The target was a DUF2513 domain-containing protein from Nitrospira.

Target sequence: MTMSIAIDRAHIQRVLTALRERGTRCPLESIEGLCSDLTTDQIFLAVDYLTRKGQVCLTLDTDRNYWVQA

Starting nanobody, numbered sequentially along the chain: QVQLQESGGGLVQPGSSLRLSCAASGFTFDEYIMHWVRQAPGKGPEWVSIIFGFTGLINYATSVKGRFSISRDNPSKTLYLQMNSLRPEDSAVYYCARAVEYLDDNVTLIPAIDYRGQGTQVTVSS

Predicted starting complex, target first:
């Protein structure tokens, strides 16, 4: 099984820190530029985890773009 | 007990569409990460698509992006895979799989597949 989307605590913290330093909402796709060593699947895993824990907020706008904010 | 049962496979010609279903029971379906995985004869398993449990975020393997669409219907506890523009190389047994997230001693978040169904055969042949 070649499911290579595991992330560790340091990766989750880097996503959270990058979002906190921004101070405003940002497009979900922009996180790849902020954490260029993470794949899309890893970023989505981190965002899903952080959203479930209440540490970030994921919203969908009227143009169907996702926004994330810590 | 967790159960996953796939259906909707068949023998079709290239360019055809199929819709796979996966009936889930025995767990809180809407909270789990779900996958489609496929395995062709003589090959290892290949990840096809993922839908995340809490956010509903979706991603695909590059080989199927633009042709396949994953969805879930939480009231009916059913996962779907819409497969369009089928090619002979899509022939495989398709499995629905559940993943759990866990933290190991290093606080690693891993969506590990813990259950999969029996699979449904898809054969694309002229």
């Amino acid at each position: 099984m070649t499911m290579s989307i595991a992330i560790d605590r340091a990766h989750i913290q880097r996503v959270l820190t990058a979002l906190r330093e921004r101070g405003t909402r940002c497009p979900l796709e922009s996180i790849e530029g902020l954490c260029s060593d993470l794949t899309t699947d890893q970023i989505f895993l981190a965002v899903d985890y952080l959203t479930r824990k209440g540490q970030v907020c994921l919203t969908l706008d009227t143009d169907r773009n996702y926004w994330v904010q810590a | 007990q967790v159960q996953l049962q796939e259906s909707g496979g068949g023998l079709v010609q290239p360019g055809s569409s199929l819709r796979l279903s996966c009936a889930a029971s025995g767990f809180t379906f809407d909270e789990y990460i779900m996958h489609w995985v496929r395995q062709a004869p003589g090959k290892g398993p290949e990840w096809v698509s993922i839908i995340f449990g809490f956010t509903g975020l979706i991603n695909y393997a590059t080989s199927v992006k633009g042709r396949f669409s994953i969805s879930r219907d939480n009231p009916s506890k059913t996962l779907y895979l819409q497969m369009n523009s089928l090619r002979p190389e899509d022939s495989a047994v398709y499995y629905c799989a559940r993943a759990v997230e866990y933290l190991d001693d290093n606080v690693t978040l891993i969506p590990a597949i813990d259950y999969r169904g029996q699979g449904t055969q898809v054969t694309v042949s002229s």

All structures and binding outcomes here are predictions, with no affinity measurements behind them.

## Candidate 1

Alanine in place of Pro111 and tyrosine in place of Ile113, both in the binder's CDR3 loop, were predicted to boost binding greatly. Unlike proline, alanine has a backbone NH, and it formed a backbone hydrogen bond with target Ile5 while still touching Leu45. Where isoleucine had only grazed the target, tyrosine lay along Met1, Thr2 and Met3, adding hydrogen bonds. Either replacement could explain the gain, and both entered the parent sequence.

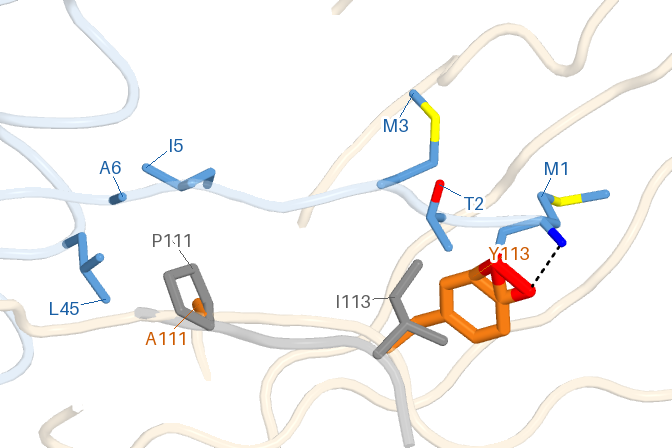
Alanine and tyrosine (orange) in place of Pro111 and Ile113 (gray), with target residues including Met1, Met3 and Ile5 (blue). The close-ups each come from a single predicted structure, whose polar contacts are dashed; a bond that most other predictions lack is treated as absent in the text.

## Candidate 2

With glutamine in place of Asn59 in CDR2 and isoleucine in place of Leu103 in CDR3, the nanobody was expected to be a weaker binder. Glutamine touched target Thr40 and Phe44 but lost asparagine's hydrogen bond to Asp41. That loss may have outweighed isoleucine's closer contact with target Tyr49. Neither replacement was kept.

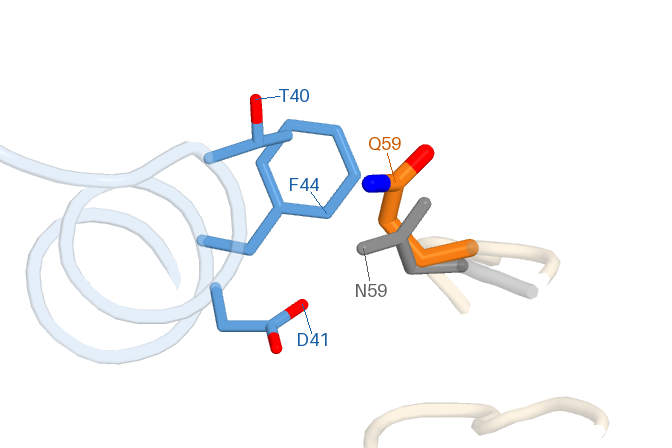
Glutamine in place of Asn59, near target Thr40, Asp41 and Phe44.

## Candidate 3

Asparagine in place of both Gly53 and Thr55 in CDR2 was predicted to diminish binding sharply. Threonine had hydrogen-bonded to target Asp48 through both side chain and backbone. Asparagine kept only the backbone bond and lost contact with target Thr51, a plausible cause of the drop. Binder position 53 stayed peripheral, though losing glycine might have strained the loop. The parent sequence stood.

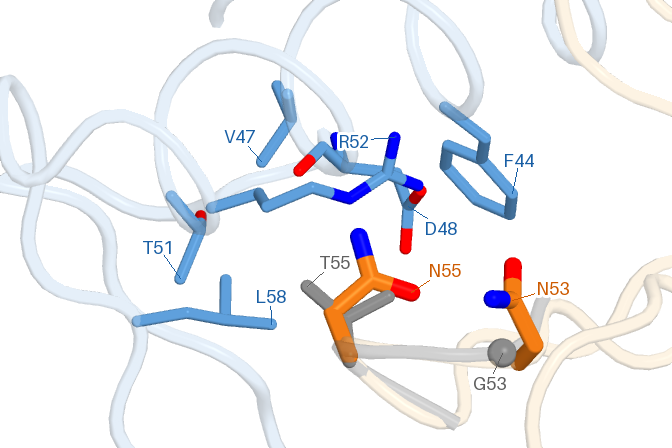
Asparagines in place of Gly53 and Thr55, near target Asp48, Thr51 and Arg52.

## Candidate 4

Leucine in place of Ile58 in CDR2 and glycine in place of Leu109 in CDR3 were expected to make a weaker binder and were dropped. Position 58 hardly reached the target either way. Binder Leu109, however, had nestled against target Ile7, Ile12, Leu45 and Tyr49. Glycine preserved only the backbone bond to Ile7, probably leaving this hydrophobic patch uncovered.

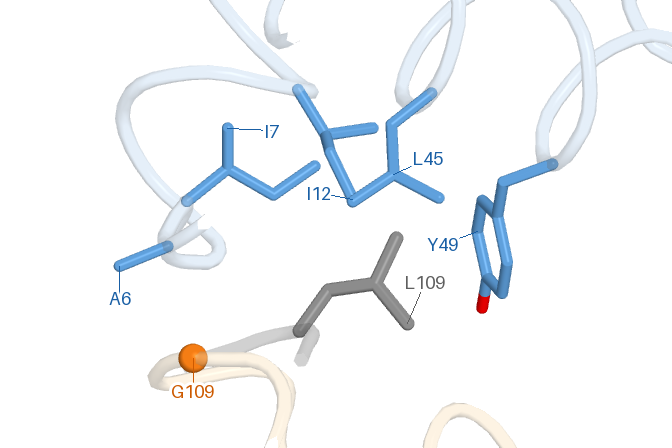
Glycine in place of Leu109, near target Ile7, Ile12, Leu45 and Tyr49.

## Candidate 5

Aspartate in place of Leu109 and valine in place of Ile110 were predicted to diminish binding. CDR3 shifted: aspartate hydrogen-bonded to target Ser4 and Ile5, while valine met Ile5 and Leu45. Leucine's hydrophobic contacts and backbone bond to target Ile7 were gone, perhaps because burying a charge there is costly. The parent sequence was retained.

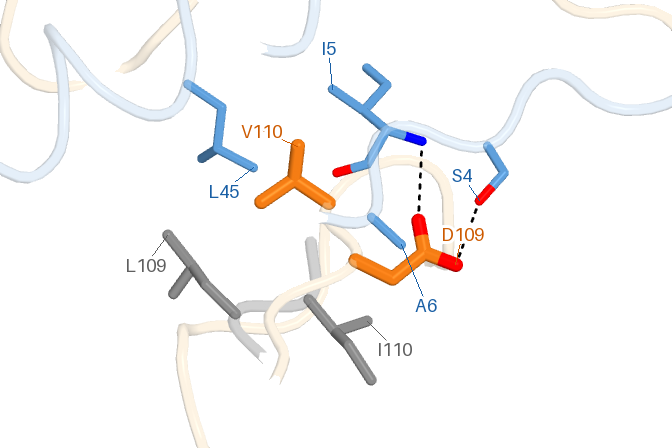
Aspartate and valine in place of Leu109 and Ile110, near target Ser4, Ile5 and Leu45, with the old binder overlaid on the new pose.

## Candidate 6

This candidate, with aspartate in place of Val107 and isoleucine in place of Tyr113 in CDR3, was expected to be a stronger binder. Valine had met target Arg9 backbone to backbone, whereas aspartate formed a salt bridge with it. Isoleucine gave up tyrosine's hydrogen bonds and rested only on target Met3, which suggested that the charge pair drove the gain. Both replacements were carried forward.

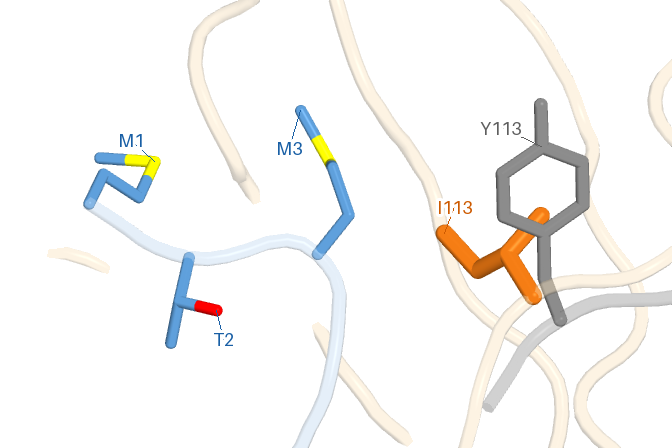
Isoleucine in place of Tyr113, near target Met1, Thr2 and Met3.

## Candidate 7

Alanine in place of Gly53 and phenylalanine in place of Leu103 were together predicted to boost binding. Alanine, like glycine, only brushed target Asp48. Leucine had scarcely reached target Tyr49, but phenylalanine settled against both Tyr49 and Arg9. Its broad ring was the likelier contributor, although CDR2 contacts also shifted. This became the parent sequence.

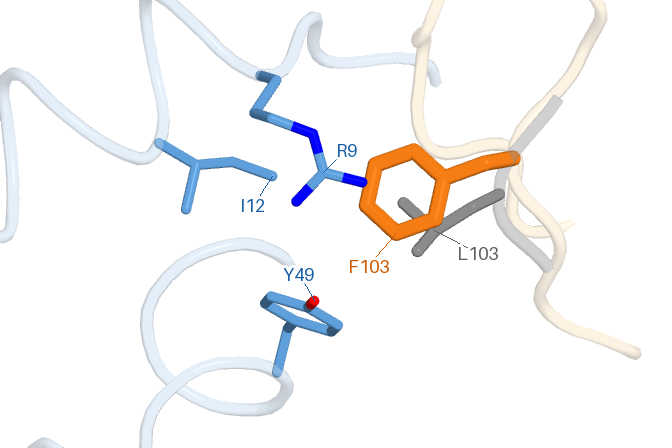
Phenylalanine in place of Leu103, near target Arg9, Ile12 and Tyr49.

## Candidate 8

Tyrosine in place of Phe52 in CDR2 and aspartate in place of Glu101 in CDR3 left predicted binding about the same. Tyrosine added hydrogen bonds to target Asp41 but lost contact with Ile5. Glutamate had sat near the like-charged target Asp48, whereas aspartate formed a salt bridge with Arg52. These attractive contacts did not explain the flat result, and neither replacement was kept.

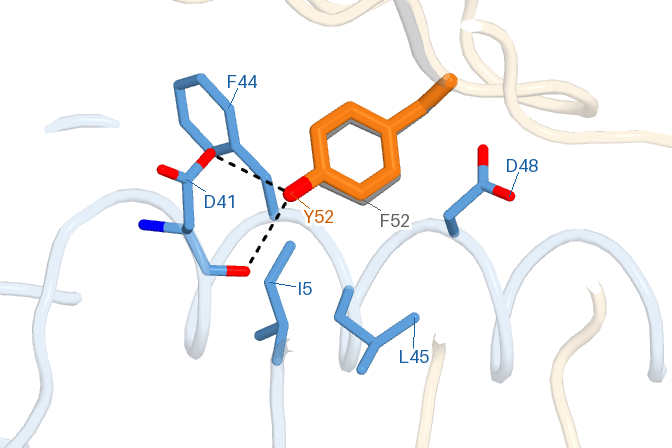
Tyrosine in place of Phe52, near target Asp41, Phe44, Leu45 and Asp48.

## Candidate 9

With glutamate in place of Asp107 and threonine in place of Ala111, the nanobody was expected to bind about as well as before. Glutamate preserved the salt bridge to target Arg9. Threonine kept the backbone bond to target Ile5 and added local contacts, while a few others nearby disappeared. The main interactions apparently tolerated both replacements, but the parent sequence stayed.

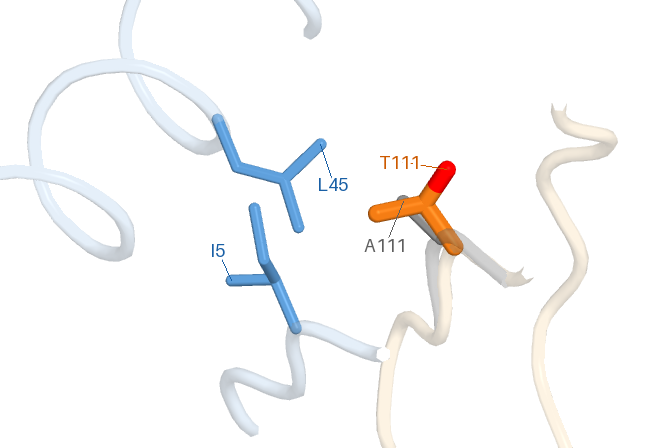
Threonine in place of Ala111, near target Ile5 and Leu45.

## Candidate 10

Histidine in place of Phe54 in CDR2 and threonine in place of Ile110 in CDR3 made little predicted difference and were not adopted. Histidine reproduced phenylalanine's backbone bond to target Asp48 and its contacts with Asp48 and Arg52, so either ring seemed adequate. Threonine loosened a contact with target Ala6, apparently at little cost.

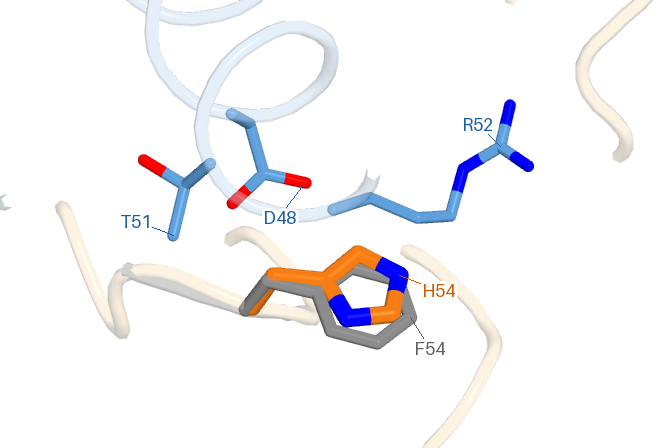
Histidine in place of Phe54, near target Asp48, Thr51 and Arg52.

## Candidate 11

Isoleucine in place of Leu57 in CDR2, paired with tyrosine in place of Phe103, was expected to give a weaker binder. Isoleucine traded contact with target Tyr66 for Val47. Tyrosine kept phenylalanine's contacts and added a hydrogen bond to target Tyr49. Losing Tyr66 or partly burying a hydroxyl might have been responsible, and the pair was set aside.

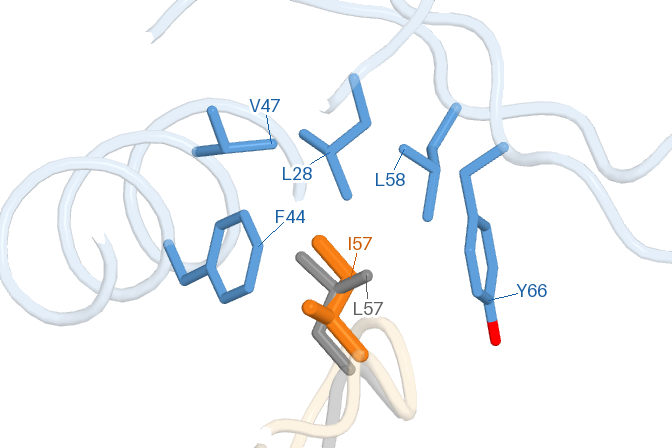
Isoleucine in place of Leu57, near target Phe44, Val47 and Tyr66.

## Candidate 12

Alanine in place of Asp30 in CDR1 and leucine in place of Gly56 in CDR2 were predicted neither to boost nor to diminish binding appreciably. Before and after, position 30 had no lasting target contact and position 56 only skimmed the surface, which probably explained the tolerance. The parent sequence was unchanged.

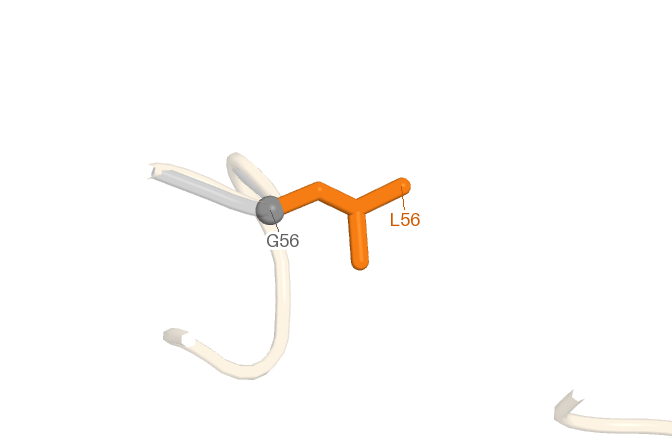
Leucine in place of Gly56, with no target residue near enough to draw.

## Candidate 13

Tyrosine in place of Ile33 in CDR1 and isoleucine in place of Leu109 were predicted to diminish binding and were discarded. Tyrosine reached further than its predecessor, touching target Leu45 and hydrogen-bonding to Asp48. Binder Ile109 kept the backbone bond to target Ile7 but no longer packed against it, and binder Phe103 lost target Arg9. Branching nearer the backbone may have fitted this patch less well.

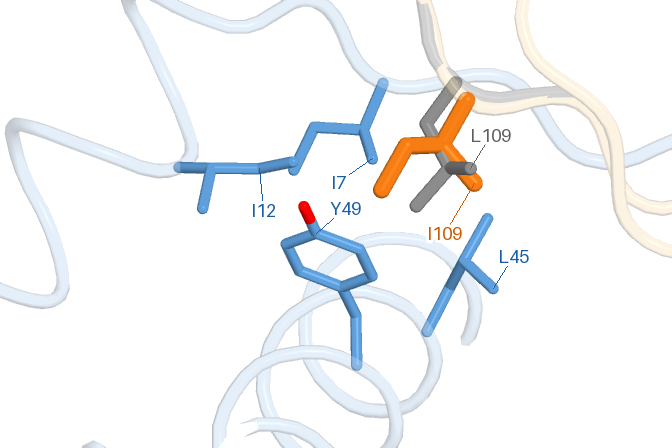
Isoleucine in place of Leu109, near target Ile7, Ile12, Leu45 and Tyr49.

## Candidate 14

Carrying lysine in place of Ala53 and valine in place of Leu57, this candidate was expected to roughly match the parent sequence, which it did not displace. Valine retained leucine's contacts with target Leu28, Phe44, Leu58 and Tyr66. Lysine brought a positive charge near target Arg52 without evident net penalty, perhaps because it could stay solvated.

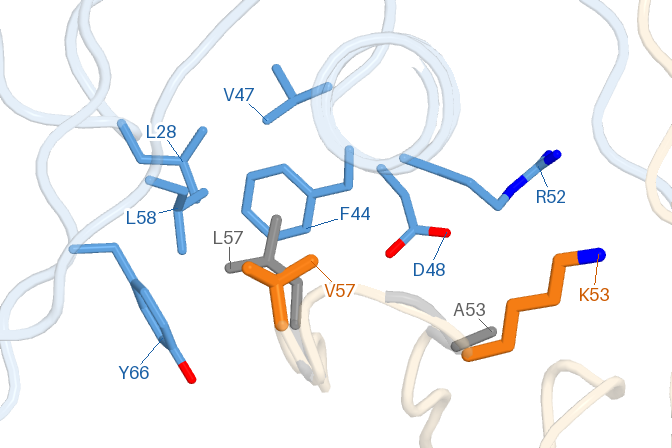
Lysine and valine in place of Ala53 and Leu57, near target Phe44, Arg52 and Tyr66.

## Candidate 15

Tryptophan in place of Ile33 and proline in place of Leu57 were expected to yield a weaker binder. Tryptophan gained contacts with target Ile5, Leu45 and Asp48, but proline lost Leu58. Despite new backbone bonds elsewhere, binder Phe52 lost target Ile5 and Leu45, and binder Phe54 lost its bond to target Asp48. Either tryptophan's bulk or proline's rigidity could have disturbed CDR2, and neither was kept.

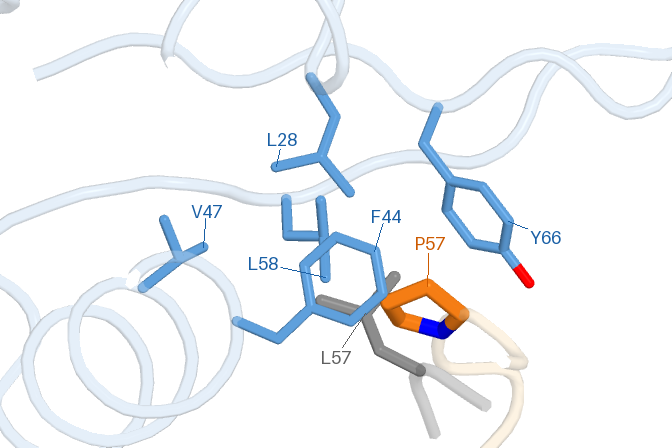
Proline in place of Leu57, near target Leu28, Phe44, Leu58 and Tyr66.

## Candidate 16

With asparagine in place of Ile58 and isoleucine in place of Ala111, binding was predicted to diminish, so the parent sequence remained. Binder Ile111 kept alanine's interactions and pressed on target Ile5, which binder Phe52 no longer touched, suggesting crowding. Position 58 remained marginal to the interface, though asparagine might have unsettled the nanobody itself.

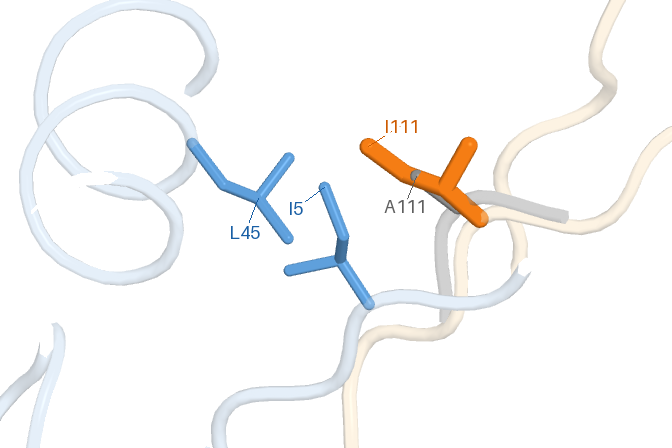
Isoleucine in place of Ala111, near target Ile5 and Leu45.

## What the predictions favored

Candidate 7 ranked best overall and was expected to be a far stronger binder than the start, differing from it by Ala53, Phe103, Asp107 and Ala111.

Its sequence: QVQLQESGGGLVQPGSSLRLSCAASGFTFDEYIMHWVRQAPGKGPEWVSIIFAFTGLINYATSVKGRFSISRDNPSKTLYLQMNSLRPEDSAVYYCARAVEYFDDNDTLIAAIDYRGQGTQVTVSS

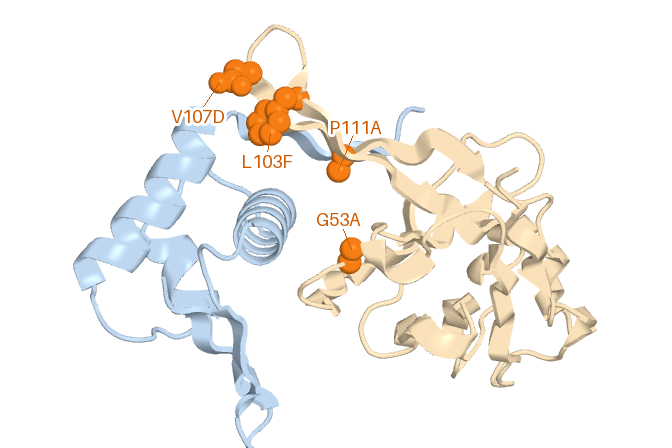
The final complex, with the target pale blue, the binder pale orange and side chains that differ from the start as orange spheres.

Because replacements came in pairs, preferences at single positions remained inferences. In CDR3, the predictions favored backbone pairing with target Ile5, Ile7 and Arg9. That went with a small residue, alanine or threonine, at binder position 111, leucine at 109 to cover the hydrophobic patch, an acidic side chain at 107 for target Arg9, and phenylalanine at 103 against target Arg9 and Tyr49.

In CDR2, they favored binder Thr55 and Asn59 as hydrogen-bond partners for target Asp48 and Asp41, respectively. Aromatic rings suited binder positions 52 and 54, and leucine or valine at 57 reached both target Leu58 and Tyr66. The binder's framework residues Val37, Pro45 and Trp47, with Ile113, surrounded target Met3.

On the binder, the predictions argued against glycine, aspartate or isoleucine at 109, proline or isoleucine at 57 and 111, asparagine at 55, glutamine at 59, and possibly large rings at 33. Extra hydrogen bonds often brought no predicted gain when existing packing was lost alongside them.